# Designing a minibinder against an Actinoplanes anti-sigma factor antagonist

The starting design is an 86-residue minibinder that rests a helix and a strand against a largely helical face of an anti-sigma factor antagonist from Actinoplanes.

Target sequence, possibly a single domain of the protein: MEGTYLTGGDLEAVQVVTPAHQAAPVVELHGDIDREVAEPLWDGVSAGSERGCDVLVDLADVSLIDRAALTMLVRAHHLADRRGCRVCLVAPSAAVRRTLAATGLNAVFPVFGDRRQALRGLPSPSPAPRR

Starting binder sequence: MITIREVDLEDDGRRFRAVLEIERTPEGADVYADVYDLADGSGRPIETSPRDEPILRMPSPNVSEALIELLKAHLELDVSEYYAAQ

Co-folded model of the target and the binder:
């Protein structure tokens, strides 16, 4: 865990990368995502999207996602859209993908296989490339 | 094409109605919501979606019943926040 702010000892790691090129903030989630972690998920996406950049929600270590967490993803989508950006999902398991498909949310969020793929799907740095 | 869907909301015993407007777009569909407090005789919504701020942009024209339930839950949280701020 790095650079992540802490609130009252409860932790959802938010990894914010601010390189010379624009990298998306990352909200890392772990384990079962249920009602008790839905608020930290919301807080992480809300803080991450303040810059108007897409936010990556990394699901690589997530085994289960419930309706309360799905509702918070819907709310996060709405907030991000108002800020001109997207919430993107990274590395959802087959089980998580089925849950998203069952609700239709699989169509709402861009889904990437890993962070490298997700970062390639985001806007390039402003400066003209040399090569 | 616009499809109207009405759903009932509840917060702390209060009853509300959300009127969902599902507008087809070339990309899929945009969903808008106006929310009314059923105890309020004014006829004014407590929450509206501006034309440029749908609550959901779908890349598919199909809005499933499961998604409607998630939108209902989303809007119930909005209602809860509205009354907490009063």
């Amino acid at each position: 865990m790095e650079g992540t702010y802490l609130t009252g000892g409860d932790l959802e790691a938010v990894q914010v990368v601010t390189p010379a090129h624009q990298a998306a903030p990352v909200v890392e989630l772990h384990g079962d995502i249920d009602r008790e972690v839905a608020e930290p998920l919301w807080d992480g996406v809300s803080a991450g999207s303040e810059r108007g950049c897409d936010v990556l929600v990394d699901l690589a270590d997530v085994s289960l996602i419930d309706r309360a967490a799905l509702t918070m993803l819907v709310r996060a989508h709405h907030l991000a859209d108002r800020r001109g950006c997207r919430v993107c999902l990274v590395a959802p398991s087959a089980a998580v993908r089925r849950t998203l498909a069952a609700t239709g949310l699989n169509a709402v969020f861009p889904v990437f296989g890993d962070r490298r793929q997700a970062l390639r799907g985001l806007p390039s740095p402003s400066p003209a490339p040399r090569r | 094409m616009i499809t109207i869907r009405e759903v009932d909301l509840e917060d702390d015993g209060r009853r509300f109605r959300a009127v969902l407007e599902i507008e087809r777009t070339p990309e899929g569909a945009d969903v808008y919501a106006d929310v009314y407090d059923l105890a309020d005789g004014s006829g004014r919504p407590i929450e509206t979606s501006p034309r440029d701020e749908p609550i959901l942009r779908m890349p598919s024209p199909n809005v499933s019943e499961a998604l409607i339930e998630l939108l209902k839950a989303h809007l119930e949280l909005d209602v809860s926040e509205y009354y907490a701020a009063q």

The binder's helix runs across target Thr103, Leu105, Val74 and Arg75, while its fourth strand lies along target His77, His78, Asp81 and Val108. All structures here are computed, and every effect on binding is a model's judgement of the interface rather than a measurement. Each design is built on and compared with the best one so far, called the parent.

## 1. Pro59Leu

Binder Pro59 sits in the loop after the fourth strand and packs against target Ala107. With leucine there, predicted affinity for the target decreases sharply. The model finds no reliable binding arrangement, perhaps because leucine is too bulky for this spot. The starting design remains the parent.

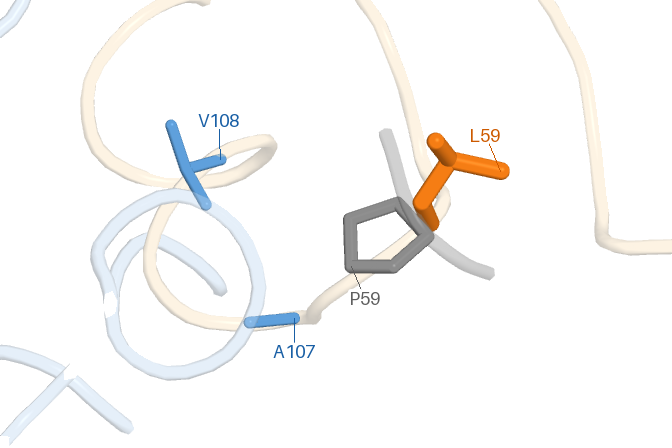
Pro59Leu laid onto the parent's pose near target Ala107 and Val108, with the old side chain gray, the new one orange and target residues blue. Dashes in these pictures mark polar contacts in a single prediction; the text counts only contacts that most of the models share.

## 2. Ile55Val, Ser64Thr, Ala73Gln and His74Glu

In the binder, Ile55 packs on target His78, Ser64 grazes target Thr103, and Ala73 grazes target Thr71. Binder His74 packs on target Val74 and Arg75 and hydrogen-bonds to Arg75 and His78. For this variant, predicted binding deteriorates greatly, and no convincing complex emerges. Losing the well-connected histidine is a plausible cause, but the four replacements cannot be separated. None is kept.

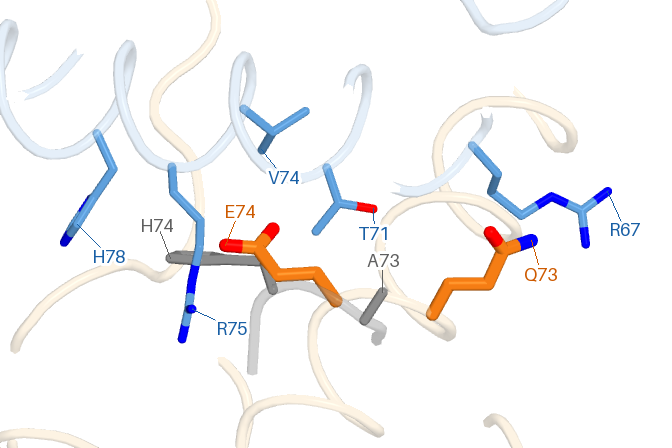
His74Glu and Ala73Gln beside target Arg67, Thr71, Val74, Arg75 and His78.

## 3. Ile55Tyr

Binder Ile55, on the fourth strand, leans against target His78. The binder carrying tyrosine here is predicted to underperform the parent by a wide margin. Its placement on the target becomes uncertain, possibly because a long aromatic side chain does not fit where the compact isoleucine does. Ile55 stays.

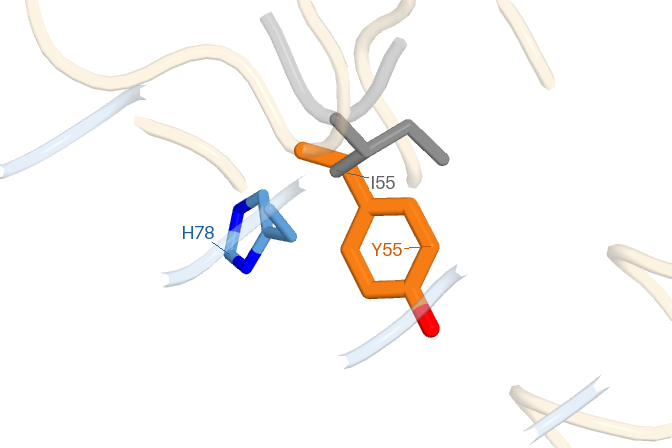
Ile55Tyr next to target His78.

## 4. Glu53Leu, Leu56Thr, Leu70Val and Leu77Asp

Binder Glu53 touches target Arg82, binder Leu56 packs on target His77 and Val108, and binder Leu77 lies against target Arg75. Binder Leu70 nestles among target Arg67, Leu70, Val74, Thr103 and Leu105. The variant is expected to bind the target far worse, and the model cannot settle on a pose. Trading three interface leucines for smaller or more polar residues probably removes much of the hydrophobic contact, though no single replacement can be blamed. The parent is unchanged.

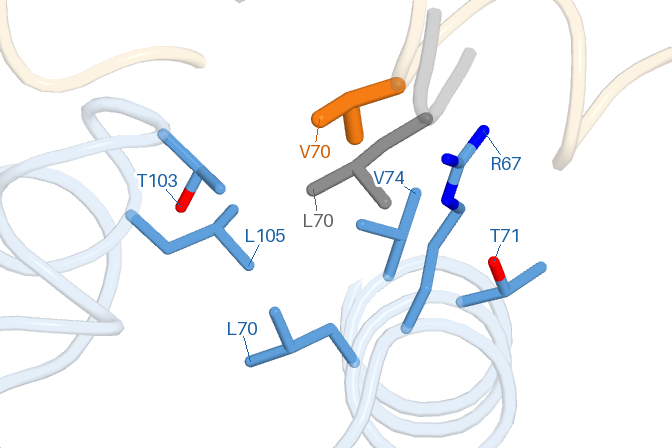
Leu70Val laid onto the parent's pose among target Arg67, Leu70, Val74, Thr103 and Leu105.

## 5. Pro59Thr

Binder Pro59 meets target Ala107 through packing alone. With threonine in its place, the predicted affinity class is greatly improved.

Thr59 forms a backbone-to-backbone hydrogen bond with target Ala107, and its side chain also bonds to that residue's backbone. Proline has no amide hydrogen to donate, whereas threonine offers both that and a hydroxyl. Leucine has the amide hydrogen too and fares badly, so the small, polar side chain probably matters. This design becomes the parent.

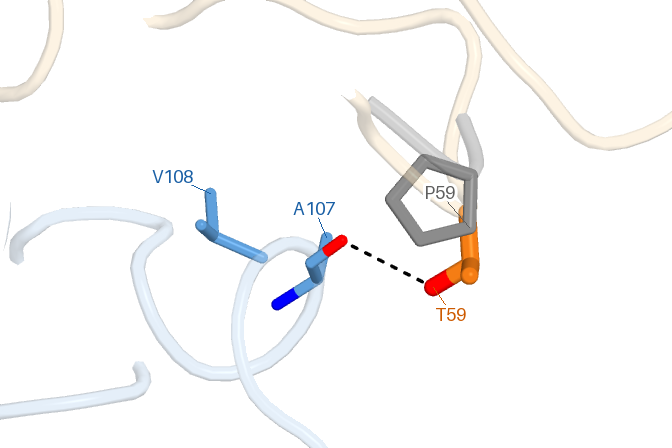
Pro59Thr beside target Ala107 and Val108.

## 6. Thr59Ala, Ser64Thr, Ala66Asp and His74Leu

Binder Thr59 hydrogen-bonds to target Ala107, and binder Ser64 and Ala66 both lie by target Thr103. Binder His74 engages target Val74, Arg75 and His78. The variant's computed affinity for the target falls steeply.

Ala59 keeps the backbone bond to target Ala107 but has no hydroxyl, Thr64 bonds to the backbone of target Thr103, and Asp66 still packs there. Leu74 retains only packing on target Arg75. Elsewhere, binder Arg57 loses its bond to target His77, binder Leu70 its contact with target Val74, and binder Asp78 its salt bridge to target Arg75. The lost polar contacts likely outweigh the new one, although each replacement's share is unknown. All four are dropped.

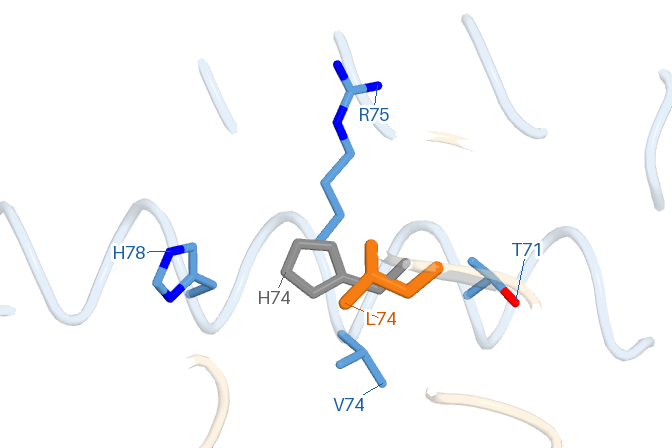
His74Leu with target Thr71, Val74, Arg75 and His78.

## 7. Ile2Thr

Binder Ile2 lies on the first strand and has no lasting contact with the target. For the Ile2Thr variant, the model suggests that binding improves. Thr2 does not reach the target either, though a salt bridge appears between binder Glu53 and target Arg82. The contacts do not explain how so distant a replacement helps. It is carried forward in the new parent.

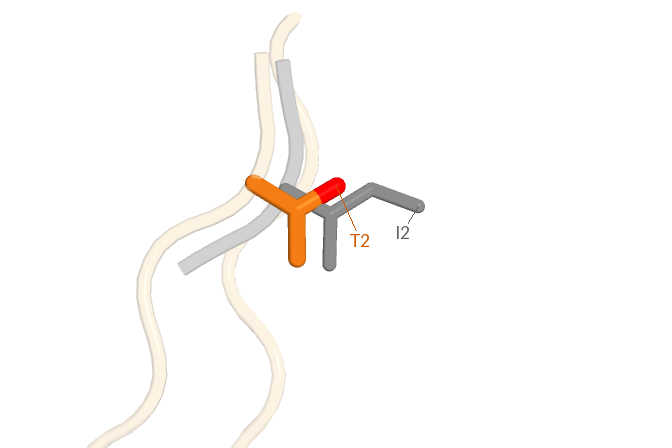
Ile2Thr, with no target residue close enough to be drawn.

## 8. His74Asn

Binder His74, in the helix, packs on target Val74, Arg75 and His78 and hydrogen-bonds to the latter two. Carrying asparagine instead, the binder is predicted to fall far short of the parent.

Asn74 bonds to the backbone of target Thr71 and Arg75 and packs on Thr71, Val74 and Arg75, but no longer reaches target His78. The salt bridge from binder Glu53 to target Arg82 also disappears. Hydrogen bonding alone seems insufficient: the histidine ring probably supplies the reach and flat surface needed to span this site. His74 stays.

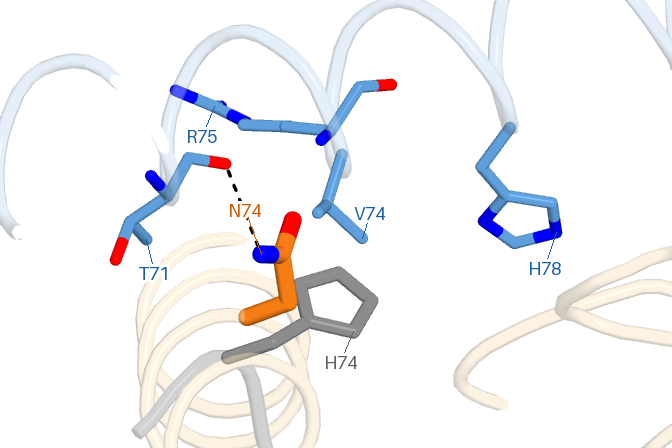
His74Asn among target Thr71, Val74, Arg75 and His78.

## 9. Leu67Ile

Binder Leu67, early in the helix, only brushes target Thr103 and Leu105 in the parent. The Leu67Ile variant is expected to bind the target about as well.

Ile67 packs more firmly on both residues. Binder Met58 gains contact with target Val108 and binder Ser64 bonds to the backbone of target Thr103, while binder Leu70 loses touch with Thr103. Two hydrophobic side chains of equal size appear to rearrange the packing without net benefit. The parent keeps leucine.

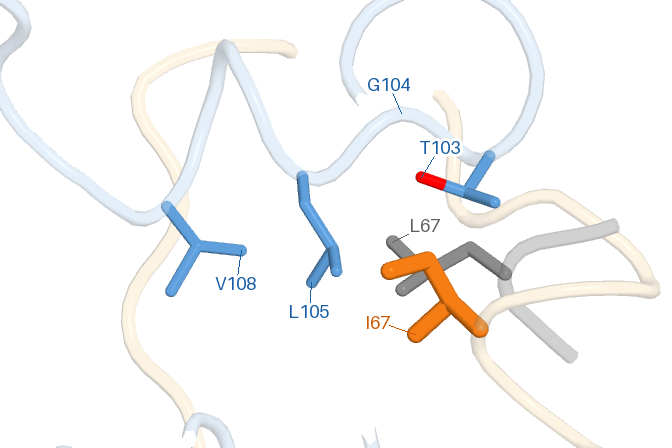
Leu67Ile against target Thr103, Gly104, Leu105 and Val108.

## 10. Glu53Arg, Ala66Val, Glu69Met and Ala73Gly

Binder Glu53 and Glu69 form salt bridges with target Arg82 and Arg67, respectively. Binder Ala66 packs on target Thr103, and binder Ala73 on target Thr71. The predicted affinity class for this variant is compromised.

Both salt bridges vanish: Arg53 merely packs on target Arg82, like charge against like, and Met69 scarcely reaches target Arg67. Val66 maintains its contact, while Gly73 all but loses its own. Poorer charge matching and a helix loosened by glycine could each contribute. None of these replacements is kept.

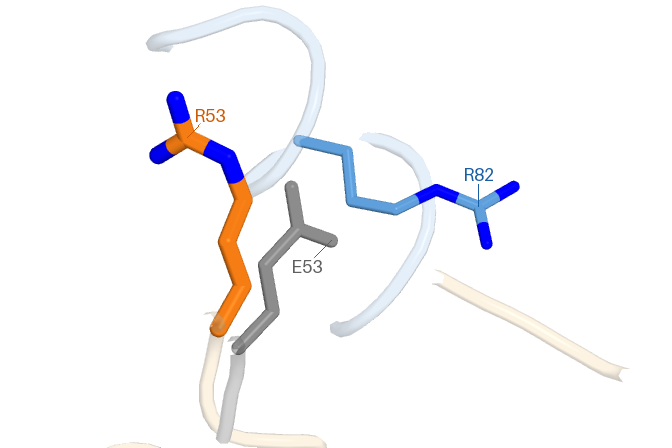
Glu53Arg next to target Arg82.

## 11. Leu70Tyr

Binder Leu70 fills a mostly hydrophobic patch formed by target Leu70, Val74, Thr103 and Leu105. The tyrosine variant's modelled affinity decreases drastically, and no dependable pose is found. A rigid ring with a polar tip is probably too large for a space that suits leucine. The parent stands.

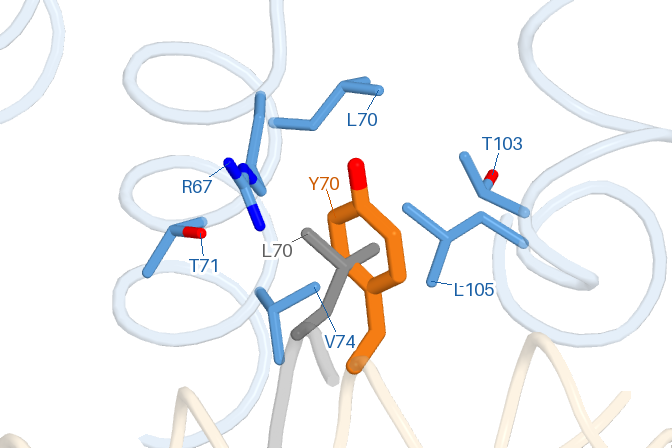
Leu70Tyr among target Arg67, Leu70, Val74, Thr103 and Leu105.

## 12. Leu77Asn

Binder Leu77, further along the helix, packs on target Arg75. For the Leu77Asn variant, predicted binding deteriorates markedly.

Asn77 still touches target Arg75, but that arginine loses its hydrogen bonds with binder His74 and its salt bridge with binder Asp78. The short polar side chain may support the arginine too poorly to hold it against those partners, and asparagine is also a weak helix former. The replacement is discarded.

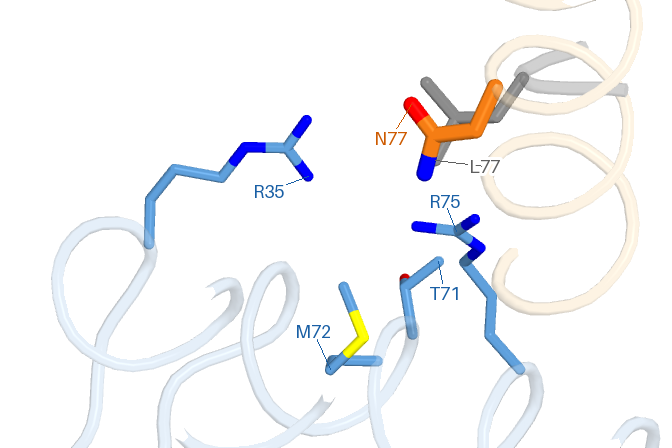
Leu77Asn near target Arg35, Thr71, Met72 and Arg75.

## 13. Arg57Gln, Ala66Val, Leu67Tyr and Leu70Phe

Binder Arg57 forms a salt bridge with target Asp81 and bonds through its backbone to target His77. Binder Ala66, Leu67 and Leu70 gather around target Thr103, with the leucines also reaching target Leu105. With all four replaced, the binder is predicted to do much worse than the parent and has no credible placement. Crowding by the two aromatic rings would fit the Leu70Tyr result, but the lost charge or the added valine may also matter. The parent is retained.

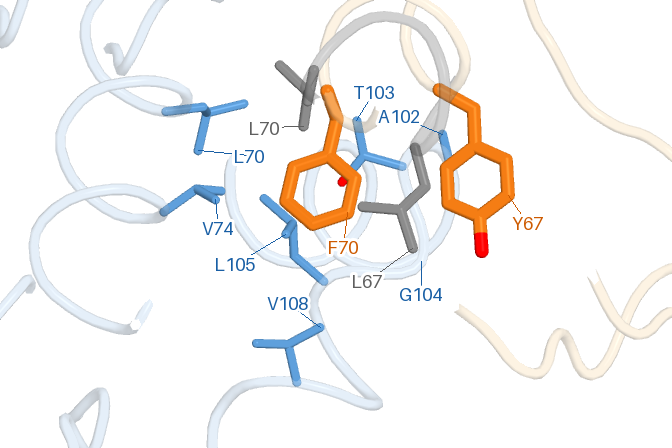
Leu70Phe and Leu67Tyr beside target Leu70, Val74, Thr103, Leu105 and Val108.

## 14. Leu77Gln

Binder Leu77 rests against target Arg75. The glutamine variant is expected to bind the target worse, though the drop is smaller than with asparagine.

Gln77 keeps that packing, and the arginine's other partners stay in place; only the distant salt bridge from binder Glu53 to target Arg82 is lost. The longer side chain probably stands in for leucine better than asparagine does, but its neutral amide gains no new partner. The parent keeps Leu77.

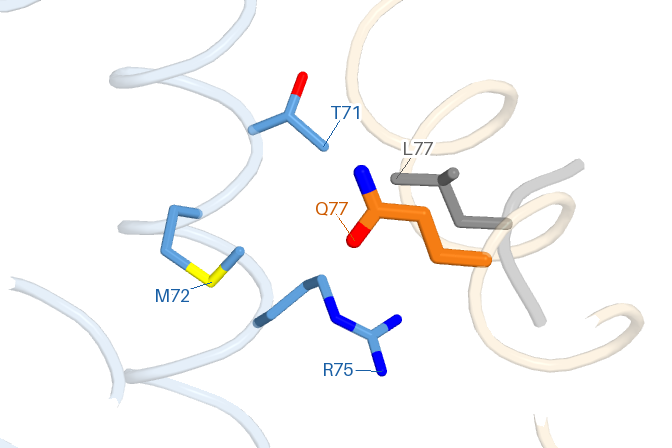
Leu77Gln with target Thr71, Met72 and Arg75.

## 15. Arg57Lys

Binder Arg57 packs on target Asp81, pairs with its charge, and makes a backbone hydrogen bond to target His77. The predicted affinity class for Arg57Lys is essentially unaltered. Lys57 preserves all of these interactions, suggesting that either long, positive side chain serves. With nothing gained, arginine stays.

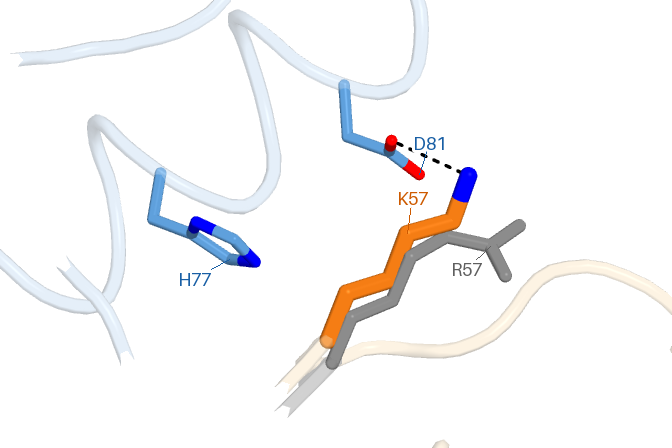
Arg57Lys beside target His77 and Asp81.

## 16. Arg57Val

Binder Arg57 holds target Asp81 with its side chain and target His77 with its backbone. The Arg57Val variant's computed affinity for the target decreases.

Val57 keeps the backbone bond but loses all contact with target Asp81, and new packing between binder Leu70 and target Arg67 does not appear to compensate. Taken with the lysine result, this suggests that reaching the aspartate with a positive charge is worthwhile. Valine is not adopted.

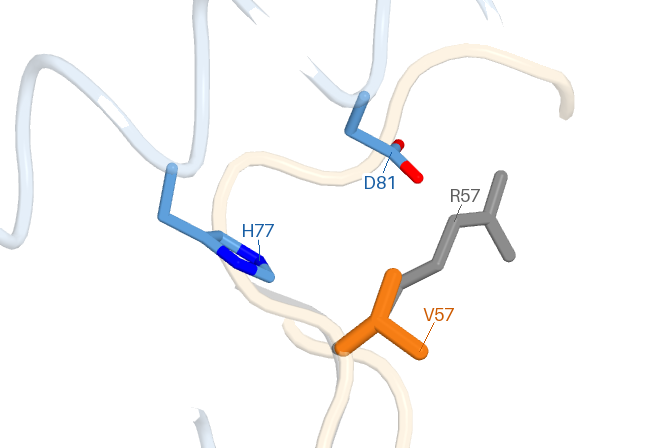
Arg57Val beside target His77 and Asp81.

## 17. Asp30Leu, Leu67Ile, Leu77Glu and Tyr82Trp

Binder Asp30, on the third strand, and Tyr82, in the helix, make no sustained contact with the target. Binder Leu67 lightly touches target Thr103 and Leu105, and binder Leu77 packs on target Arg75. For this variant, predicted binding improves.

Glu77 forms a salt bridge with target Arg35 and packs on target Met72 and Arg75, while Leu30 and Trp82 remain out of contact. Ile67 packs on target Thr103 and Leu105, binder Ser64 bonds to the backbone of Thr103, and binder Met58 meets target Ala107 and Val108. Binder Arg57 stops packing on target Asp81, and binder Leu70 on target Thr103.

Leu67Ile makes little difference alone, so Glu77 is an attractive explanation, having glutamine's length plus a charge suited to the nearby arginines. No design isolates it, however, and the replacements away from the interface may contribute. All four are carried forward.

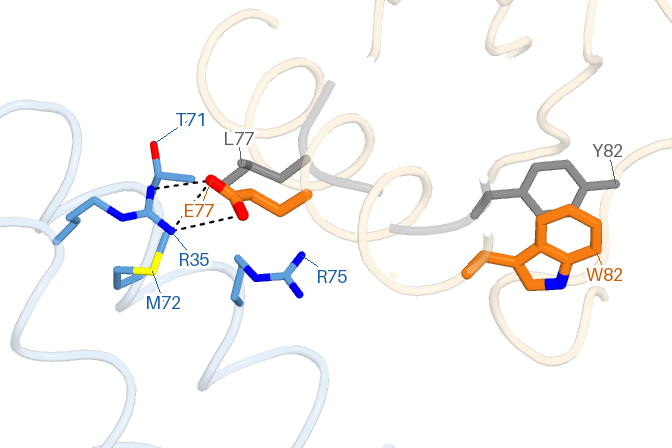
Leu77Glu and Tyr82Trp with target Arg35, Thr71, Met72 and Arg75.

## The best design and what the target favors

Design 17 is the best overall, with a confidently modelled interface and far better predicted binding than the start. It carries Ile2Thr, Asp30Leu, Pro59Thr, Leu67Ile, Leu77Glu and Tyr82Trp.

Final binder sequence: MTTIREVDLEDDGRRFRAVLEIERTPEGALVYADVYDLADGSGRPIETSPRDEPILRMTSPNVSEAIIELLKAHLEEDVSEWYAAQ

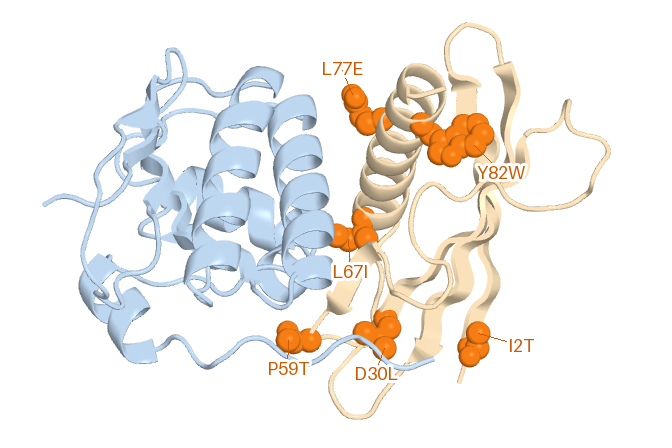
The final complex, with the target pale blue, the binder pale orange and side chains that differ from the start as orange spheres.

The predictions favor a snug aliphatic core, with binder Leu70 against target Leu70, Val74 and Leu105, and leucine or isoleucine at binder position 67. Beside it, they favor histidine at binder position 74 to span target Arg75 and His78, and threonine at binder position 59 to hydrogen-bond with the backbone of target Ala107.

Around the edges, the favored designs match the target's charges. Arginine or lysine at binder position 57 meets target Asp81, and binder Asp78 and Glu81 pair with target Arg75. Binder position 77 seems to need a side chain that packs well along that arginine: leucine serves, and glutamate also reaches target Arg35, though its individual benefit is unproven.

The predictions disfavor tyrosine at binder positions 55 and 70, leucine at 59, asparagine at 74, neutral amides at 77, and a short, uncharged side chain at 57.